Nanobody design against an actinomycete acyl carrier protein

The target was an acyl carrier protein from Actinomycetes, one of the small helical proteins that hold growing acyl chains during biosynthesis. All structures and binding effects described here were computed, and none was measured.

Target sequence: MTTTGLLDRERLRAIVAEVLDLEPDDVTDDASFIDDLGVDSLMALEIVVVLEKRFGVRFAETELRQVTSLDQAYDLVAAKLR

Starting nanobody: QVKLEESGGGLVQAGGSLRLSCAASGSTSSILTMGWFRQAPGKEREFVADIIWINGTTYYADSVKGRFTIYRDNYKNTVYLQMNSLKPEDTAVYYCNARLMSNLRDYWGQGTQVTVSS

A model of the two together, with the target as the first chain:
């Protein structure tokens, strides 16, 4: 058990939901932030920047542009934490 | 290109306060975030606080929540860090950071030393 674990999918979902002012149940794993949840491109960048701060990672410019869903965010954070 | 100039560092007794300032100049029209990181001797640089520029939302490291306040001047590209209830553990070089939307690159100041003595 990792009570201090940096990456947990449900923690990630809660962070994204908080930024978007949605319920966690609305942020499904594969929902597109822009197409399915109505997030504009600046808000999508804000999500990724918030993740950097909460997990203590930094993303390259190309990585920041790739994140469009919770699944993609999870994979990117996991890759940075390895 | 963005140039960042910090000021306000110094020596202070534990429990005291300091205010850091950072002014951005140059190509500042697309600032995404501005804020502060710090680095103590022998440690990695760590996040302290920042502001998402478009909406003013602030974020803080857990270690400084309730003691530090970041705010900006709406008419200047300047951020301030009000540091209250300072502890010896806050001793570090504090770096201003800006990230631009246009290229998503980080820009850094040269740093300002904050030393908190007991």
């Amino acid at each position: 058990m990792t009570t201090t674990g940096l990456l947990d999918r449900e923690r990630l979902r809660a962070i994204v939901a908080e930024v978007l002012d949605l319920e966690p149940d609305d942020v499904t794993d594969d929902a597109s932030f822009i197409d399915d949840l109505g997030v504009d491109s600046l808000m999508a960048l804000e999500i990724v920047v918030v993740l950097e701060k909460r997990f203590g990672v930094r993303f390259a410019e190309t990585e920041l542009r790739q994140v469009t869903s919770l699944d993609q965010a999870y994979d990117l954070v996991a890759a940075k934490l390895r | 290109q963005v140039k960042l100039e910090e000021s306000g560092g110094g020596l202070v007794q534990a429990g005291g306060s300091l205010r850091l300032s950072c002014a951005a100049s140059g190509s500042t029209s697309s600032i995404l975030t501005m804020g502060w990181f710090r680095q103590a001797p022998g440690k990695e640089r760590e996040f302290v606080a920042d502001i998402i520029w478009i909406n003013g939302t602030t974020y803080y490291a857990d270690s400084v929540k309730g003691r530090f306040t970041i705010y900006r001047d709406n008419y200047k590209n300047t951020v301030y860090l009000q540091m209250n209830s300072l502890k010896p553990e806050d001793t570090a070089v504090y770096y201003c950071n800006a990230r631009l939307m246009s290229n998503l690159r980080d820009y850094w100041g040269q740093g300002t030393q904050v030393t908190v003595s007991s």

Residues are numbered sequentially along each chain, without an antibody numbering scheme. The starting site covered the target's helical stretch from Leu42 to Lys53 and residues just beyond it, including Arg58 and Glu61. The nanobody met it mainly through CDR2 and CDR3. Each variant was made from, and compared with, the best design so far, called the parent sequence.

According to the structural model, mutating CDR1 leucine 32 to isoleucine decreased binding. Leu32 had only grazed target Val49, yet the variant could not be placed with confidence. So light a contact did not explain the result, and the parent sequence stayed.

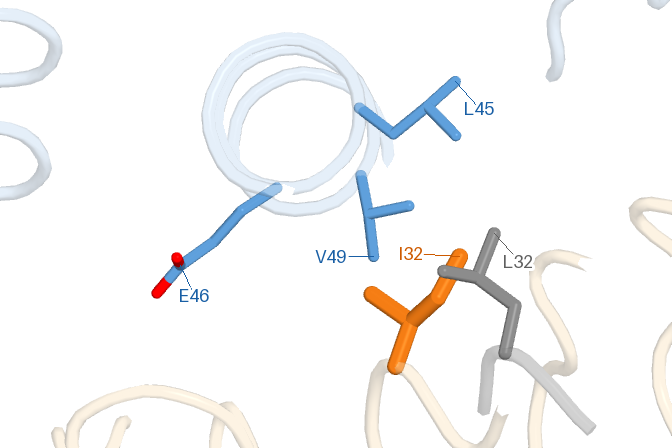
Leucine 32 to isoleucine near target Leu45, Glu46 and Val49, with the old side chain gray, the new one orange and target residues blue. Only one of the repeated predictions is pictured each time, with dashes for its possible hydrogen bonds; the discussion ignores those that don't recur across predictions.

When it came to CDR2 aspartate 50 to proline with CDR3 arginine 99 to lysine, predicted binding got worse. Asp50 had formed a salt bridge with target Lys53, and Arg99 one with target Glu52. Proline removes a charge and constrains the backbone, while lysine offers fewer hydrogen bonds than arginine. Either could have mattered, but no reliable pose emerged, and both were dropped.

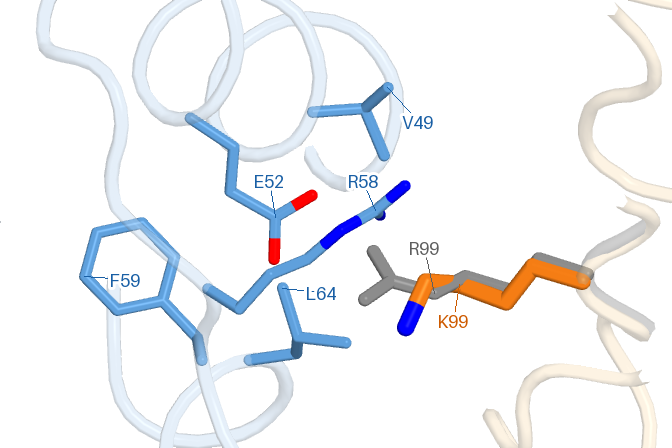
Arginine 99 to lysine, laid onto the earlier pose, with target Glu52 and Arg58.

The variant with CDR2 threonine 57 to arginine and CDR3 arginine 105 to proline was expected to bind more strongly than the parent sequence. Neither old residue had made steady contact. In a shifted pose, Arg57 formed salt bridges with target Asp21 and Glu46 and hydrogen bonds to the backbone of Glu18 and Val19, while Pro105 just brushed target Arg58. A long, positive side chain plausibly suited this acidic patch, though its share could not be isolated. Both mutations were kept.

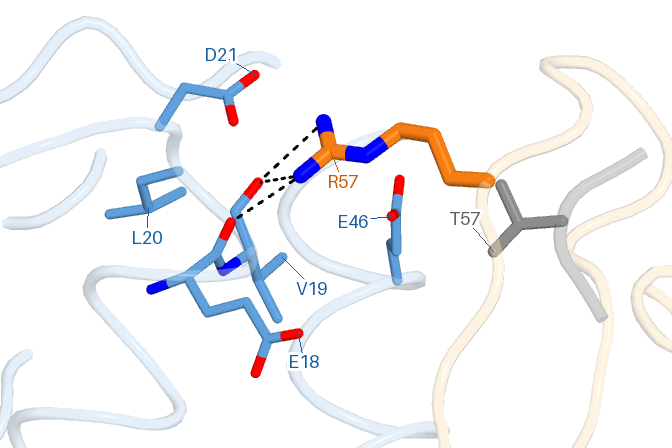
Threonine 57 to arginine with target Glu18, Val19, Asp21 and Glu46.

With CDR2 isoleucine 54 to tryptophan in place, the binder appeared in the model to far outbind the parent sequence. Ile54 had rested against target Leu42 alone, whereas Trp54 covered Leu42, Leu45 and Glu46. The broad ring probably buried more of the helix's nonpolar surface. Elsewhere, CDR1 lost contacts and CDR3 gained some, including a salt bridge from Asp106 to target Lys53. Trp54 was carried forward.

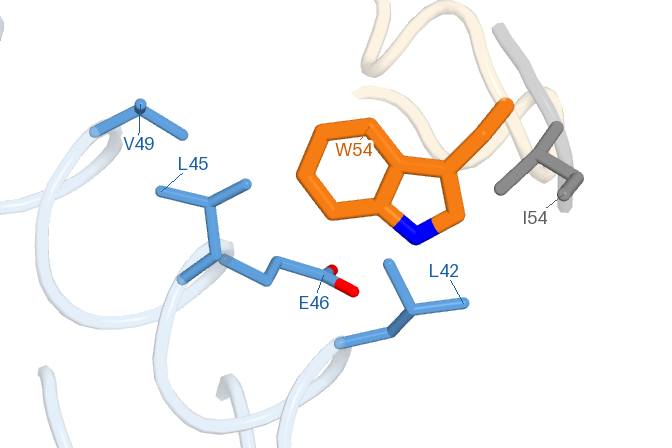
Isoleucine 54 to tryptophan with target Leu42, Leu45 and Glu46.

The model indicated that CDR3 leucine 104 to glutamate increased binding. Both residues hydrogen-bonded to target Arg58 through their backbone. Meanwhile, Arg57 lost its salt bridge to target Asp21, and Asn103 lost its hold on target Glu61. The contacts did not account for the gain, but Glu104 joined the parent sequence.

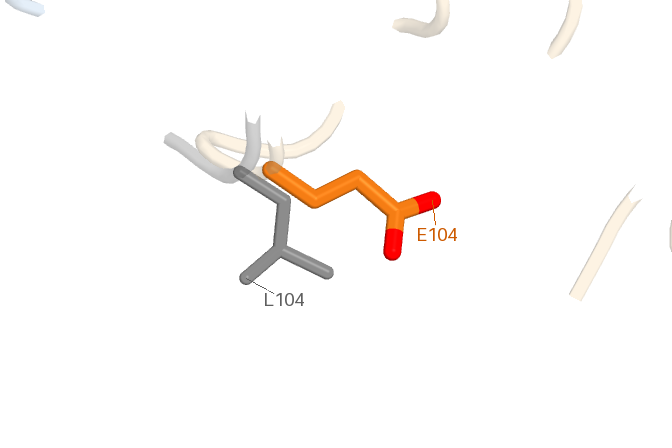
Leucine 104 to glutamate, with no target residue near enough to draw.

As for arginine 57 back to threonine with CDR3 asparagine 103 to threonine, predicted binding got much worse. Thr103 packed against target Glu61, which Asn103 had by then only skimmed. Thr57, short and neutral, lost the salt bridge to target Glu46 and the bonds to the Glu18 and Val19 backbone. That loss seemed the likelier cause, and neither mutation was kept.

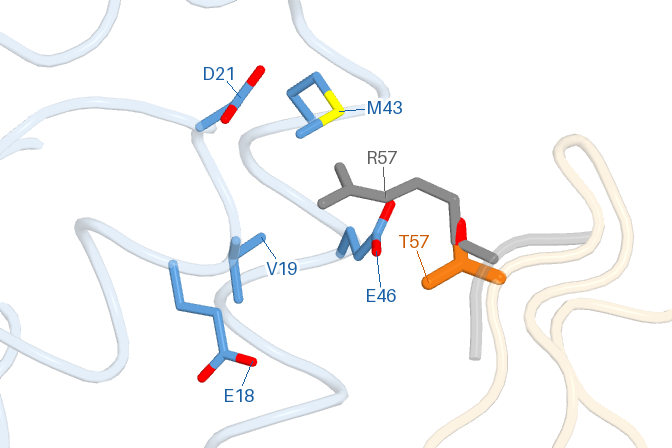
Arginine 57 to threonine with target Glu18, Val19 and Glu46.

The variant combining CDR2 asparagine 55 to leucine with CDR3 serine 102 to aspartate was predicted to bind far more weakly and was set aside. It had no dependable pose. Leucine could not replace Asn55's hydrogen bond to target Glu46, and aspartate added charge where the Ser102 backbone had bonded to target Arg58. Their effects could not be separated.

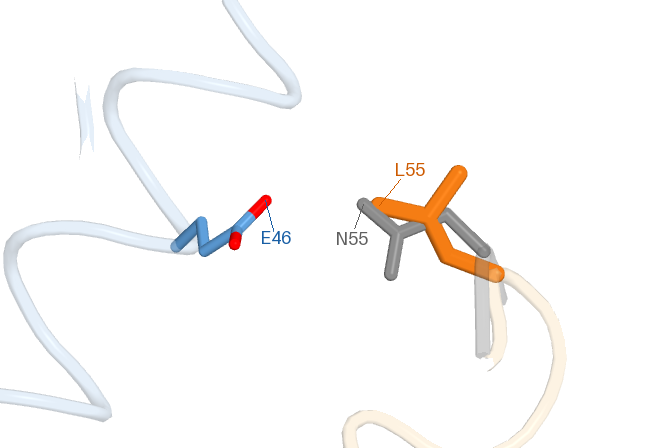
Asparagine 55 to leucine, laid onto the earlier pose, with target Glu46.

With arginine 99 to proline in place, the binder fell far short of the parent sequence in predicted binding. Arg99 had lain against target Val49, Lys53 and Arg58 and paired with Glu52. Pro99 touched only Lys53, which lost its salt bridge to binder Asp106 but gained one to Asp50. Arginine's reach and charge seemed to outweigh its closeness to the positive Arg58, although proline may also have strained the loop. Arg99 stayed.

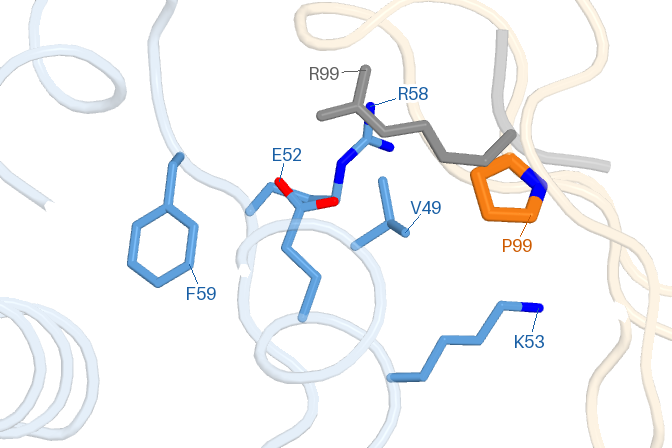
Arginine 99 to proline with target Val49, Glu52, Lys53 and Arg58.

According to the model, glutamate 104 to glycine left binding essentially unaffected. The backbone hydrogen bond to target Arg58 survived without a side chain. The earlier gain here may therefore have come more from removing leucine than from adding charge. Glu104 was retained.

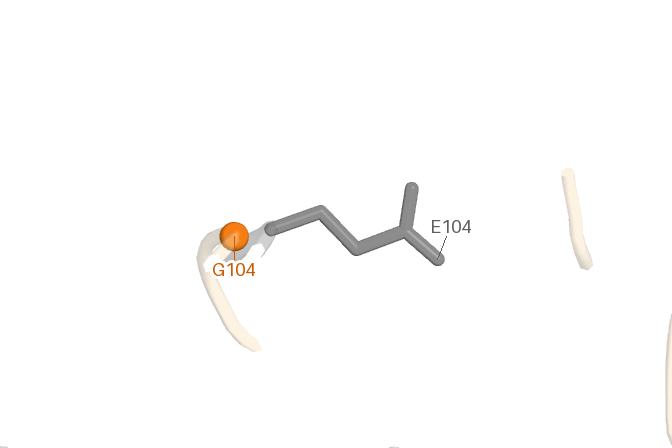
Glutamate 104 to glycine, with no target residue near enough to draw.

When tryptophan 54 to isoleucine was combined with arginine 57 to threonine, computed binding got much worse, and the pose became uncertain. These reversions removed both the ring lying over target Leu42 and Leu45 and the charge paired with Glu46, which presumably deprived CDR2 of its main anchors. The parent sequence stood.

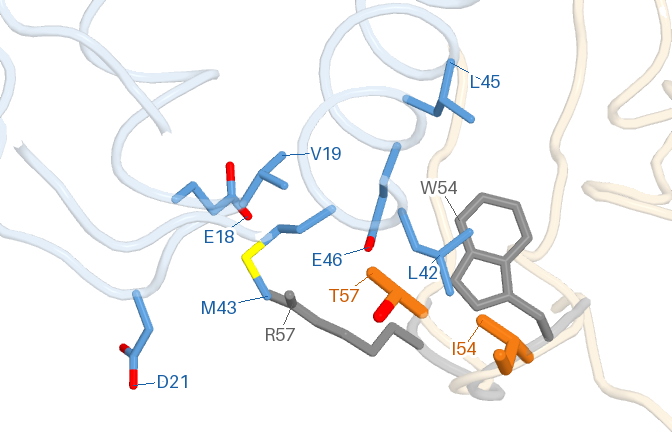
Tryptophan 54 to isoleucine and arginine 57 to threonine with target Val19, Leu42, Leu45 and Glu46.

The CDR1 variant with leucine 32 to valine and threonine 33 to tryptophan was expected to bind far more weakly. Leu32 had lightly touched target Leu45 and Val49, and Thr33 had packed against Val49. Tryptophan may have been too bulky there, but this variant, like the earlier one with a beta-branched residue at 32, had no trustworthy pose to inspect. Both mutations were discarded.

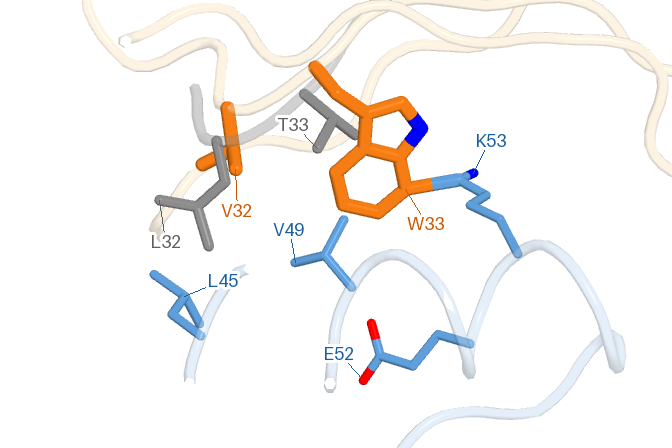
Leucine 32 to valine and threonine 33 to tryptophan with target Leu45 and Val49.

With arginine 57 to glutamine and serine 102 to aspartate in place, the modelled binder greatly underperformed the parent sequence, which was retained. Asp102 preserved the backbone bond to target Arg58. Gln57 hardly reached target Glu46 and lost the bonds to Glu18 and Val19, suggesting that a neutral amide could not stand in for arginine. Asp102 may also have contributed, having now appeared in two poorly scoring variants.

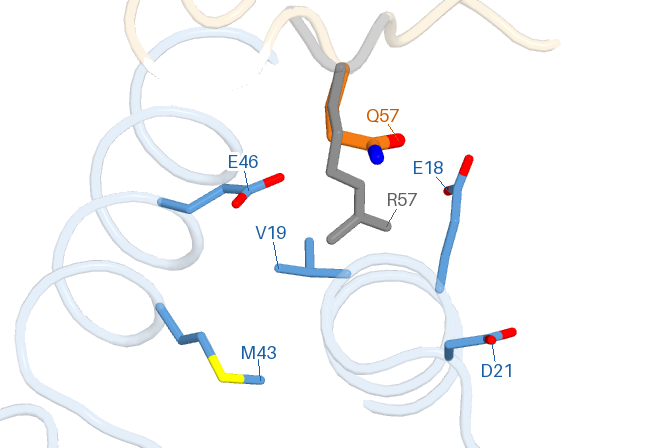
Arginine 57 to glutamine with target Glu18, Val19 and Glu46.

In the structural model, CDR2 tyrosine 59 to histidine with arginine 99 to tyrosine sharply decreased binding. His59 still hydrogen-bonded to target Glu46 and touched Val50, but the smaller ring no longer packed on Glu18, Val19 or Glu46. Tyr99 kept arginine's packing while replacing the salt bridge to target Glu52 with a hydrogen bond. New contacts elsewhere apparently did not compensate, and neither mutation was adopted.

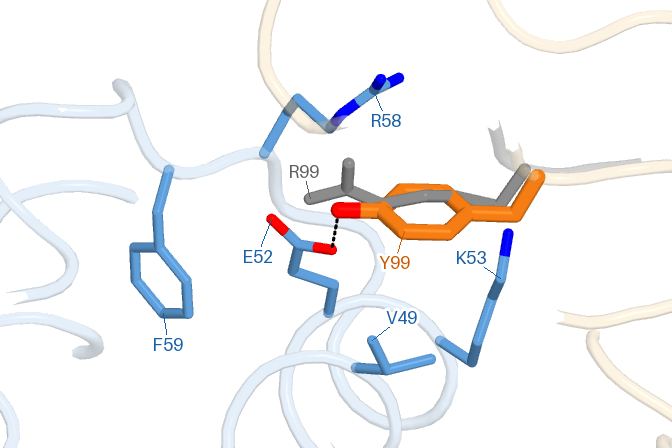
Arginine 99 to tyrosine with target Val49, Glu52, Lys53 and Arg58.

When it came to CDR3 asparagine 97 to aspartate with serine 102 to glycine, predicted binding got better. Asn97 had scarcely met target Lys53, whereas the similarly sized but negative Asp97 formed a salt bridge with it. The Gly102 backbone bonded to target Glu61 as well as Arg58, and Asn103 regained its hold on Glu61, perhaps because glycine let the loop settle closer. Both mutations were kept, with the credit undivided.

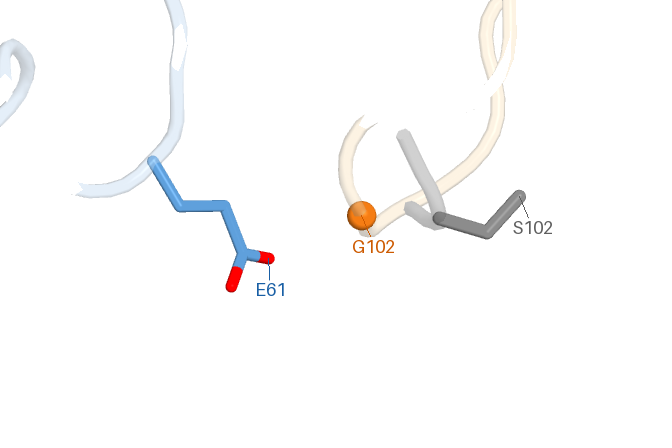
Serine 102 to glycine with target Glu61.

The variant with CDR2 isoleucine 52 to methionine and aspartate 97 back to asparagine was predicted to bind more weakly. Met52 kept isoleucine's packing on target Glu46 and also reached Val49, which binder Arg99 no longer packed against. Asn97 gave up the salt bridge to target Lys53. This fitted a useful role for the charge at 97, without clearing methionine, and the parent sequence stayed.

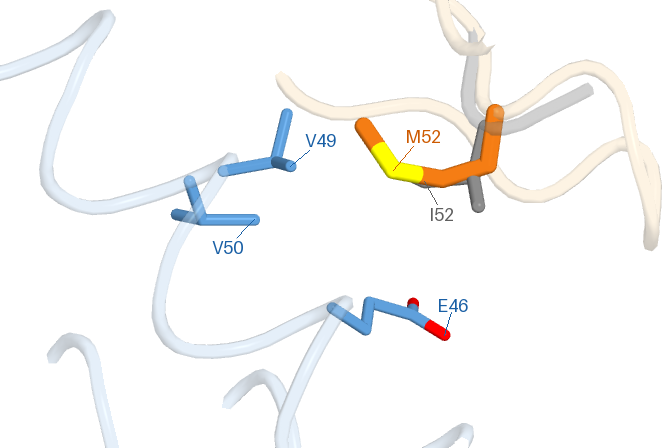
Isoleucine 52 to methionine with target Glu46 and Val49.

With CDR3 leucine 100 to isoleucine in place, the binder roughly matched the parent sequence in predicted binding. A glancing contact with target Arg58 became a hydrogen bond from the binder's backbone, suggesting little role for the side chain itself. Leu100 was retained.

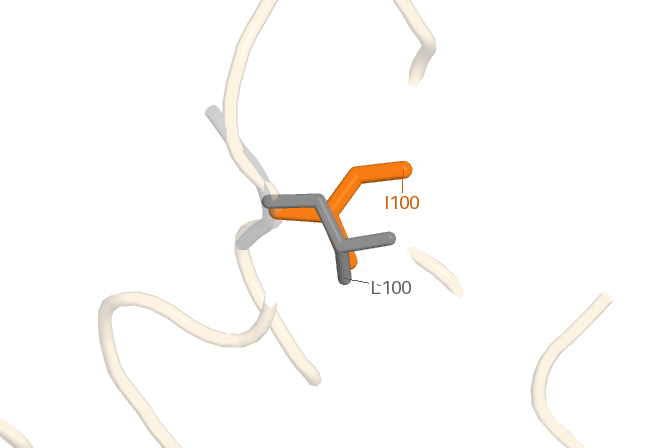
Leucine 100 to isoleucine, with no target residue near enough to draw.

The best design carried Trp54, Arg57, Asp97, Gly102, Glu104 and Pro105. It had a confidently modelled interface and was predicted to bind far better than the starting nanobody.

Final sequence: QVKLEESGGGLVQAGGSLRLSCAASGSTSSILTMGWFRQAPGKEREFVADIIWWNGRTYYADSVKGRFTIYRDNYKNTVYLQMNSLKPEDTAVYYCDARLMGNEPDYWGQGTQVTVSS

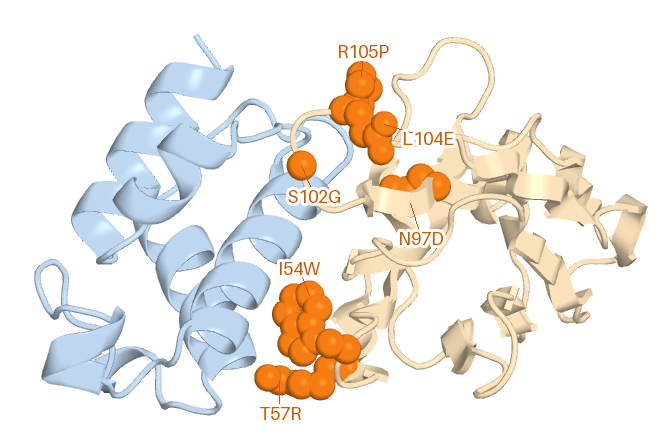
The final complex, with the target pale blue, the binder pale orange and side chains that differ from the start as orange spheres.

The predictions favored a large aromatic side chain at binder position 54 over target Leu42 and Leu45, and arginine at 57 reaching the acidic patch around Asp21 and Glu46. Binder Asn55 and Tyr59 added hydrogen bonds to Glu46. In CDR3, they favored arginine at 99 against target Glu52, with aspartates at 97 and 106 facing Lys53 and, for Asp106, Arg58 too. Positions 102 and 104 bonded through their backbone, with glycine accommodated at both and glutamate preferred to leucine at 104. The clearest changes to avoid were proline at 99 and isoleucine at 32. Neutral residues at 57, tyrosine or lysine at 99, tryptophan at 33 and aspartate at 102 also looked unfavorable, though each was tested only alongside another mutation.